# Reshaping a minibinder against a tail assembly chaperone

The target is a tail assembly chaperone, a type of protein that helps bacteriophages build their tails. The site is a largely helical surface, with a hydrophobic center bordered by acidic residues.

Target sequence: MSDTNESEKSRSKLYDMVVRGKTYRETLDFEMFGEEVEVVLRPLVDAEFLPITALMQELLDIDEEEAIEQIREAKEEAEKEHGEGAPIDISVFDEDFVLLMQKAAKLGIDGESMGHTQEEVDFMVENMVGGYSVELGGEVLDLAGDIRDAERFRGRGASR

Starting minibinder, 76 residues: RRVRFFDLFREVRRVRRNDGDEAKIKELSERLIAFAASSPNKAIRAFKLIFAASAVGYDIELGLKVLRLLIETKKE

Co-folded model of the target and the binder:
């Protein structure tokens, strides 16, 4: 309260918008082991977000013809052995994707709001089981990708 | 309050684990794919499609649809 006069000196609208984005927080009711756990997320600044999007695009190094043919062959083989509709596993979660999602989680979980140091956030992300760290990384990136959506701020910042 | 992508992702997996209703799994999976594909940011669309692929791994038709969407996303 004592610093209110300093913070009330004239600031550009650009500065106000930067502060609005930087201080935005979203409390996520995240499910772990059948229970809801509150996780506070922050948006990623460009220096954090853009490198992650660049790495994500590199992970999409898919040979279109080869991948399509492999899926068709897997379907034909499964149907020959087990009949129509036989399941196949087409999971694409590899180590590079997992590590990238964990990087997003470490950056976007707001440990300060939750009473945790960055080292404690890193510990939690690295020691999650059951794929929860990958899901949290996805939630962080979902927030970061949608932060420019004016509807997100219009509905949330104007709550009354 | 609004439905988020990961709410739907977890619902698909929950239905598969608990009752295995193939028709419901297919319906929810189609909605999940559509939700992912509607993301305007290329990298965000890509990772959501990767999550969708893991959720629909049983259904070859939907898996091919996700793969095609991923390839289209790469080419943008």
């Amino acid at each position: 309260m004592s610093d209110t006069n300093e913070s009330e000196k004239s600031r550009s609208k650009l500065y106000d918008m930067v502060v609005r984005g930087k201080t935005y927080r979203e409390t996520l009711d995240f499910e772990m082991f059948g229970e809801e756990v509150e996780v506070v997320l922050r948006p990623l600044v460009d220096a954090e977000f853009l490198p992650i999007t660049a790495l994500m695009q590199e992970l999409l190094d898919i040979d279109e013809e080869e991948a399509i043919e492999q899926i068709r062959e897997a379907k034909e083989e499964a149907e020959k052995e087990h009949g129509e509709g036989a399941p196949i596993d087409i999971s694409v979660f590899d180590e590079d994707f997992v590590l990238l999602m964990q990087k997003a989680a470490k950056l976007g979980i707001d440990g300060e709001s939750m009473g945790h140091t960055q080292e404690e956030v890193d510990f939690m992300v690295e020691n999650m089981v059951g794929g929860y760290s990958v899901e949290l990384g996805g939630e962080v990136l979902d927030l970061a990708g949608d932060i420019r959506d004016a509807e997100r701020f219009r509905g949330r910042g104007a709550s009354r | 309050r609004r439905v988020r992508f990961f709410d739907l992702f977890r619902e698909v997996r929950r239905v598969r684990r608990n009752d295995g209703d193939e028709a419901k799994i297919k319906e929810l999976s189609e909605r999940l794919i559509a939700f992912a594909a509607s993301s305007p940011n290329k990298a965000i669309r890509a990772f959501k499609l990767i999550f969708a692929a893991s959720a629909v791994g049983y259904d070859i038709e939907l898996g091919l649809k996700v793969l095609r969407l991923l390839i289209e996303t790469k080419k943008e």

The binder's third helix covers the center, around target Met56, Phe93, Phe97 and Leu141. Its first helix faces target Glu135 and Glu139, and its fourth runs past target Asp61 and Glu64. All structures and binding effects here are computed predictions, not measurements.

Each design alters the incumbent, the best binder so far, and its substitutions carry forward only if it takes the incumbent's place. Residues belong to the binder unless labeled as the target's.

## The central helix and its flanks

Ile50Ser replaces a side chain resting against target Val92, Phe93 and Phe97, while Lys74Glu reverses a charge paired with target Asp61. The predicted binding outlook is negative. Ser50 retains only target Phe93, and Glu74, despite hydrogen bonding to the backbone of target Ile62, sits near the like-charged aspartate. Lost packing and repulsion may both contribute.

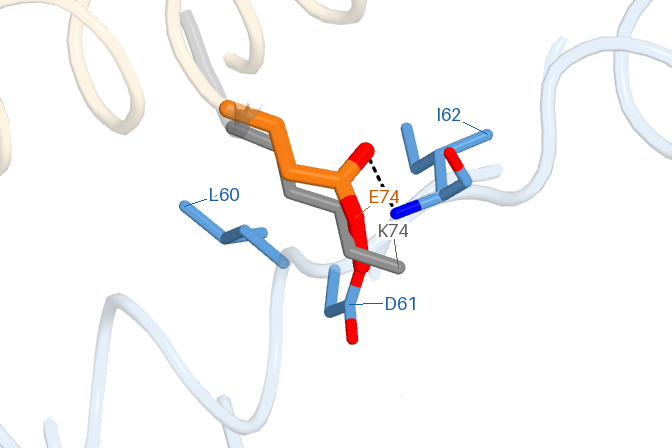
Lys74Glu beside target Leu60, Asp61 and Ile62, with the old side chain gray, the new one orange and target residues blue. Throughout, dashed lines are the polar contacts of just the one model drawn; the text goes by what most predictions agree on, which may be fewer bonds.

Ile44Lys and Phe47Leu alter the center, where Ile44 touches target Phe49, Leu141 and Gly145, and Phe47 occupies a pocket of target Met56, Phe97, Met101, Gly138 and Leu141. As long as both are included, the binder is expected to fall far short of the incumbent. Leu47 keeps the pocket contacts, but Lys44 leaves its hydrophobic partners for salt bridges with target Asp142 and Asp146, probably a poor exchange.

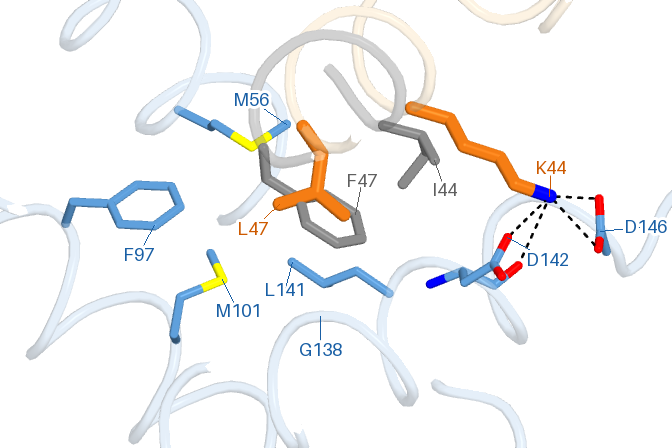
Phe47Leu and Ile44Lys with target Met56, Phe97, Leu141, Asp142 and Asp146.

Phe6Lys removes a ring lying on target Gly138 and Glu139, and Ile71Tyr enlarges a neighbor of target Glu64. Following these substitutions, the binder is predicted to bind far less tightly. It has no reliable placement on the target, so the cause is unclear.

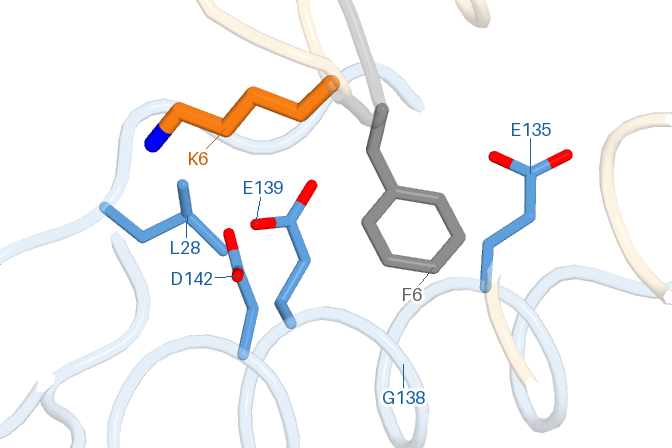
Phe6Lys with target Glu135, Gly138, Glu139 and Asp142.

Phe47Trp enlarges the pocket residue, and Lys74Arg changes the partner of target Asp61. After both, the binder is predicted to bind more loosely. Arg74 preserves the salt bridge, but Trp47 trades target Met101 for Asp142, and nearby Ile50 loses target Phe97. The larger ring may disturb the helix's seating.

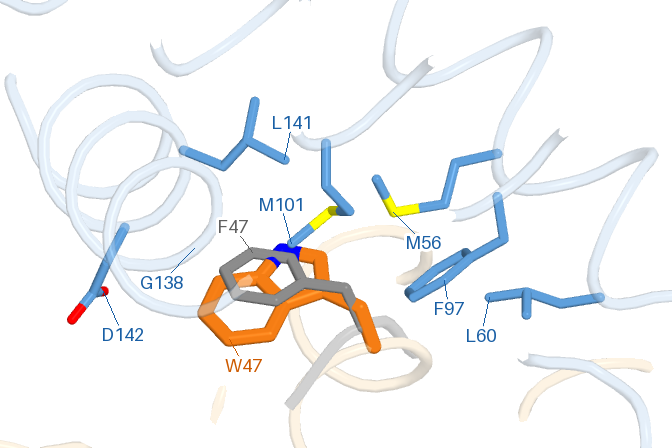
Phe47Trp among target Met56, Phe97, Met101, Leu141 and Asp142.

Ser54Leu and Gly57His add bulk where Ser54 meets target Phe93 and Gly57 grazes target Ile88 and Ile90. With them, the design is expected to rank far below the incumbent. Its binding geometry is uncertain, though crowding or the loss of a flexible loop glycine could be responsible.

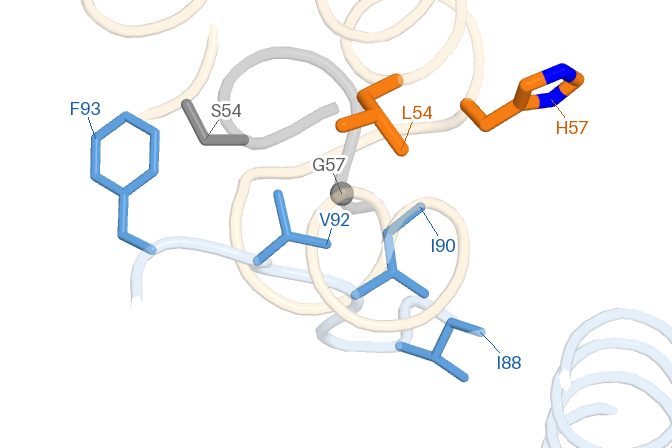
Gly57His and Ser54Leu laid onto the incumbent's pose, near target Ile88, Ile90 and Phe93.

Ala43Gln lengthens a residue touching target Thr53 and Met56, and Lys74Ala removes the charge facing target Asp61. The computed binding outlook is about neutral. Gln43 keeps both partners and Ala74 still touches target Leu60, suggesting that this salt bridge is dispensable, unless the two changes offset each other.

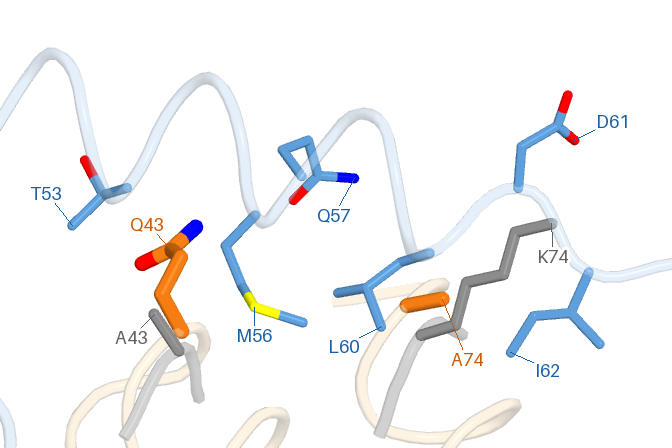
Ala43Gln and Lys74Ala with target Thr53, Met56, Leu60 and Asp61.

Ala53Ser adds a hydroxyl to a residue just brushing target Ile90, while Leu67Val shortens one nestled against target Ala67, Ile68 and Ile71. With this pair included, the binder is expected to trail the incumbent by a wide margin. No dependable pose emerges. Both replacements favor helices less than the originals, which may matter.

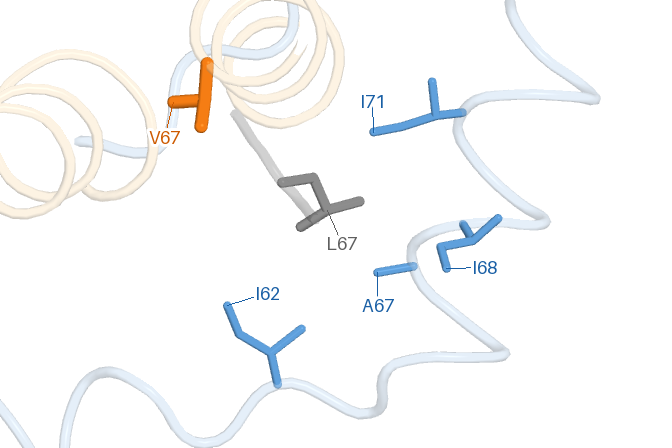
Leu67Val laid onto the incumbent's pose, beside target Ala67, Ile68 and Ile71.

## The first helix and the contact with target Leu60

Phe9Trp expands a ring lying against target Glu135, and Ala46Gly removes a methyl group touching target Leu60. Following these substitutions, the binder is predicted to bind more tightly, and it becomes the incumbent. Trp9 keeps the same partner, while Gly46 hardly reaches the leucine. A broader ring or extra clearance might help, but the contacts do not settle which.

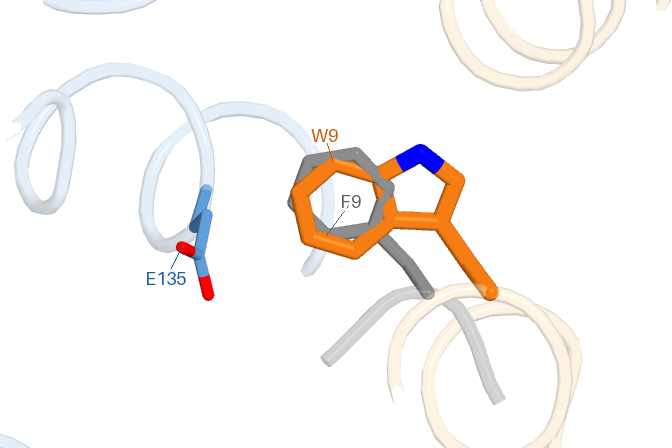
Phe9Trp beside target Glu135.

Arg4Lys alters a salt bridge to target Glu139, and Gly46Trp puts a large ring at the glancing contact with target Leu60. After both, binding is expected to be looser. Lys4 pairs with target Glu26 instead, and Trp46 lies on target Gln57 and Leu60. The binder shifts and loses some central contacts, as though the tryptophan acts as a wedge.

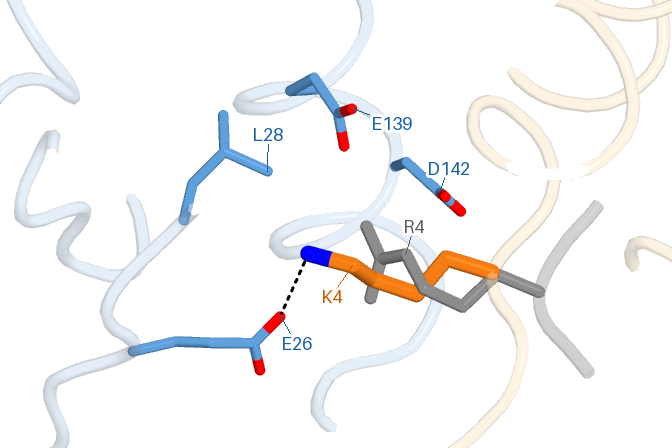
Arg4Lys with target Glu26, Leu28, Glu139 and Asp142.

Phe6His changes the ring over target Gly138, Glu139 and Asp142, while Phe51Pro removes one whose partners include target Phe93, Phe97 and Val134. With these, the design is predicted to rank far below the incumbent. Its pose is unresolved, but proline plausibly disrupts the central helix as well as sacrificing packing.

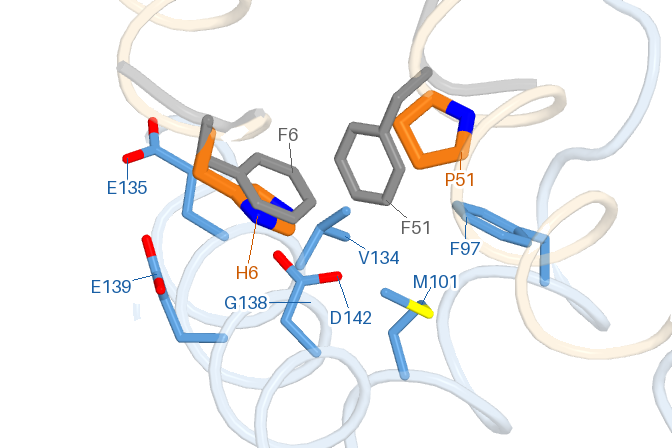
Phe6His and Phe51Pro with target Phe97, Val134, Gly138 and Glu139.

Gly46Val and Thr73Tyr enlarge two residues that only skim target Leu60. The predicted binding outlook is strongly negative. The binder cannot be placed with confidence, although branched valine may fit poorly at this close approach.

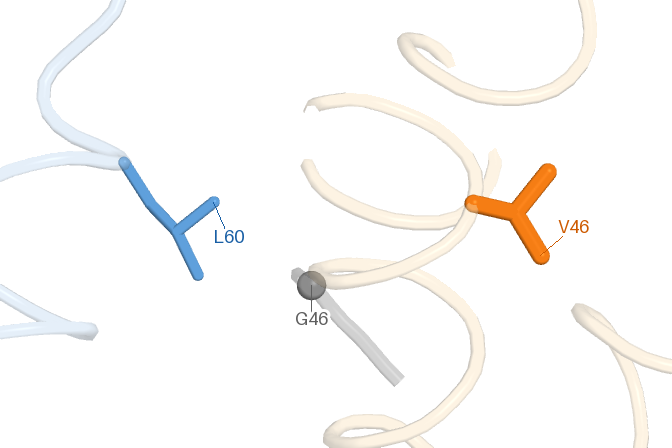
Gly46Val laid onto the incumbent's pose, next to target Leu60.

Arg1Gln changes a residue with no stable target partner, and Trp9His shrinks the ring on target Glu135. As long as both are present, the binder is expected to underperform the incumbent. Neither new residue holds a steady contact, and Arg4 and Arg10 lose their salt bridges to target Glu139. A large ring at position 9 may help seat this flank.

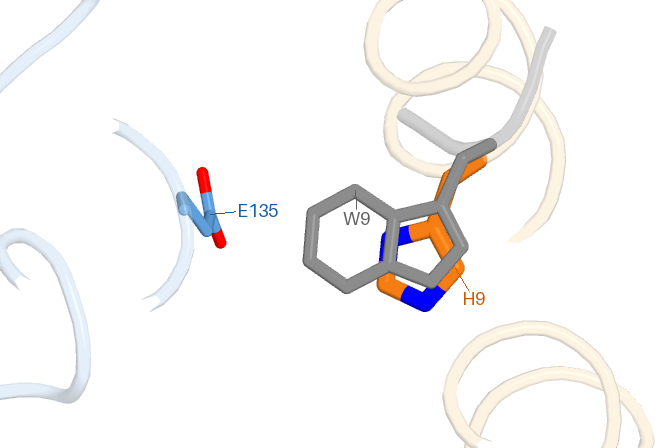
Trp9His beside target Glu135.

## The fourth helix and the central pocket

Tyr58Met replaces a loop residue touching target Glu84, and Leu67Trp enlarges the side chain against target Ala67, Ile68 and Ile71. Following these changes, predicted binding weakens. Met58 meets target Pro87, while Trp67 exchanges target Ile68 for Val92. Leucine may simply match this patch better.

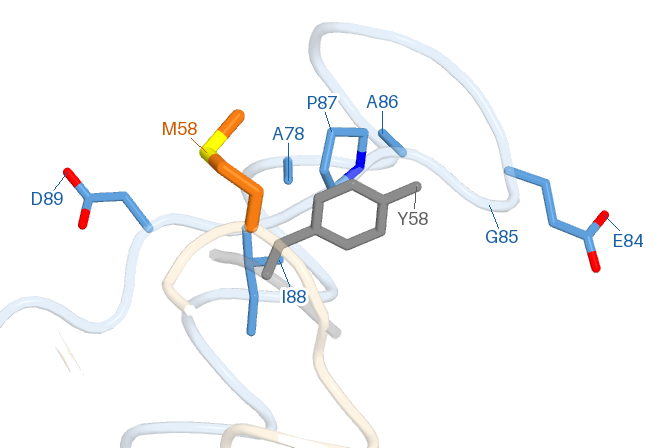
Tyr58Met near target Glu84, Pro87 and Ile88.

Phe47Tyr adds a hydroxyl to the ring touching target Met56, Phe97, Gly138 and Leu141, and Ser54Ile replaces a neighbor of target Phe93. After both, the binder is predicted to bind far more loosely. Tyr47 hydrogen bonds to the backbone of target Gly138 and Asp142 but loses target Phe97, and Ile54 finds no lasting partner. The new bonds apparently cannot repay the lost packing.

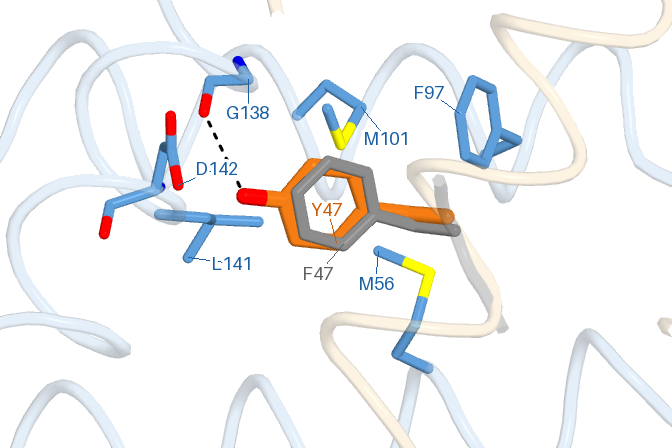
Phe47Tyr among target Met56, Phe97, Gly138 and Asp142.

Phe5Val trims a residue grazing target Asp142, and Phe47His makes the pocket ring smaller and more polar. With this pair, the design is expected to rank far below the incumbent. There is no trustworthy pose to inspect, but burying histidine among hydrophobic residues could be costly.

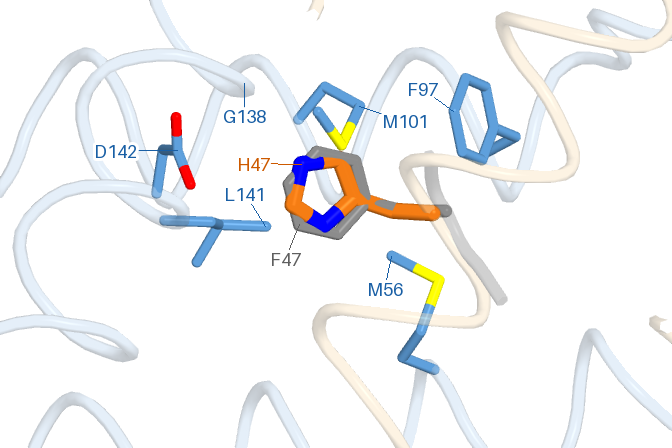
Phe47His with target Met56, Phe97, Met101 and Leu141.

Lys42Tyr changes a contact with target Gln57, and Ile50Trp enlarges the residue on target Val92, Phe93 and Phe97. The computed binding outlook is sharply negative. Tyr42 keeps its partner, whereas Trp50 gains target Leu60 but gives up target Val92 and Phe93, suggesting a poor match in shape.

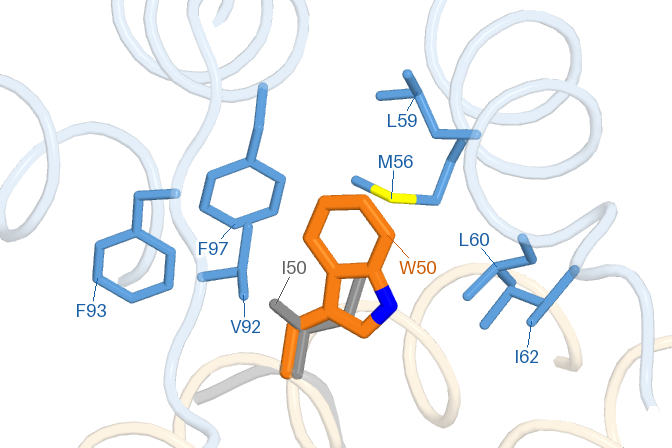
Ile50Trp among target Leu60, Val92, Phe93 and Phe97.

Phe47Met replaces the pocket ring with a flexible chain, and Ile71Lys adds a positive charge to the residue against target Glu64. With both included, the binder is expected to outbind the incumbent by far, and it takes over. Met47 keeps the ring's partners and also reaches target Met101, while Lys71 retains its packing and forms a salt bridge with the glutamate. An adaptable hydrophobic fit and charge pairing may both help, but their contributions cannot be separated.

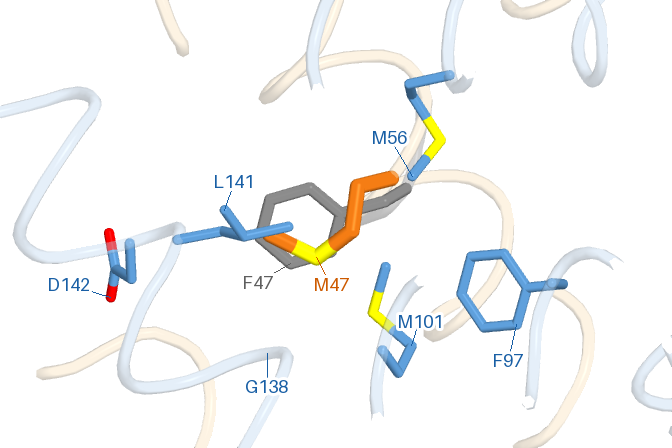
Phe47Met among target Met56, Phe97, Met101, Gly138 and Leu141.

## The whole interface

The best design combines Phe9Trp, Ala46Gly, Phe47Met and Ile71Lys. Its interface is modelled with confidence, and it is predicted to bind far better than the starting minibinder.

Final sequence: RRVRFFDLWREVRRVRRNDGDEAKIKELSERLIAFAASSPNKAIRGMKLIFAASAVGYDIELGLKVLRLLKETKKE

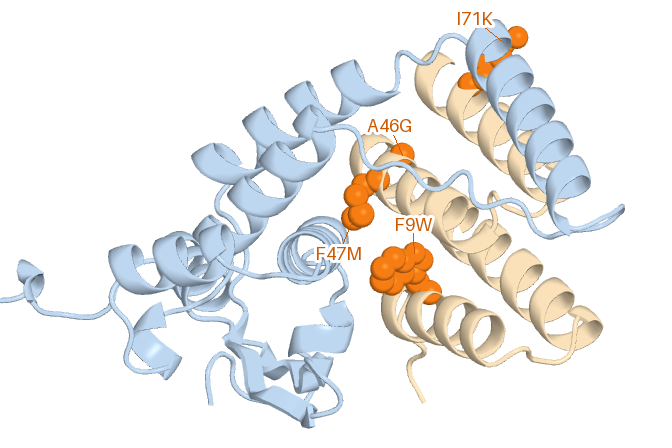
The final complex, with the target pale blue, the binder pale orange and side chains that differ from the start as orange spheres.

Because substitutions come in pairs, preferences at single positions remain inferences. At the center, the predictions favor well-fitted hydrophobic side chains: Ile44, Met47, Ile50 and Phe51, with little bulk at positions 46 and 54. On the first helix, they favor large aromatics at 6 and 9, alongside Arg10 and Arg13, which pair with target glutamates. On the fourth, they favor leucine at 67 and lysine at 71, facing target Glu64, while the charge of Lys74 appears optional.

They disfavor polar replacements in the center, larger rings at 47, tryptophan at 50 or 67, proline in the central helix, and a negative charge beside target Asp61. Overall, they favor charge pairing at the acidic border, provided the hydrophobic packing stays intact.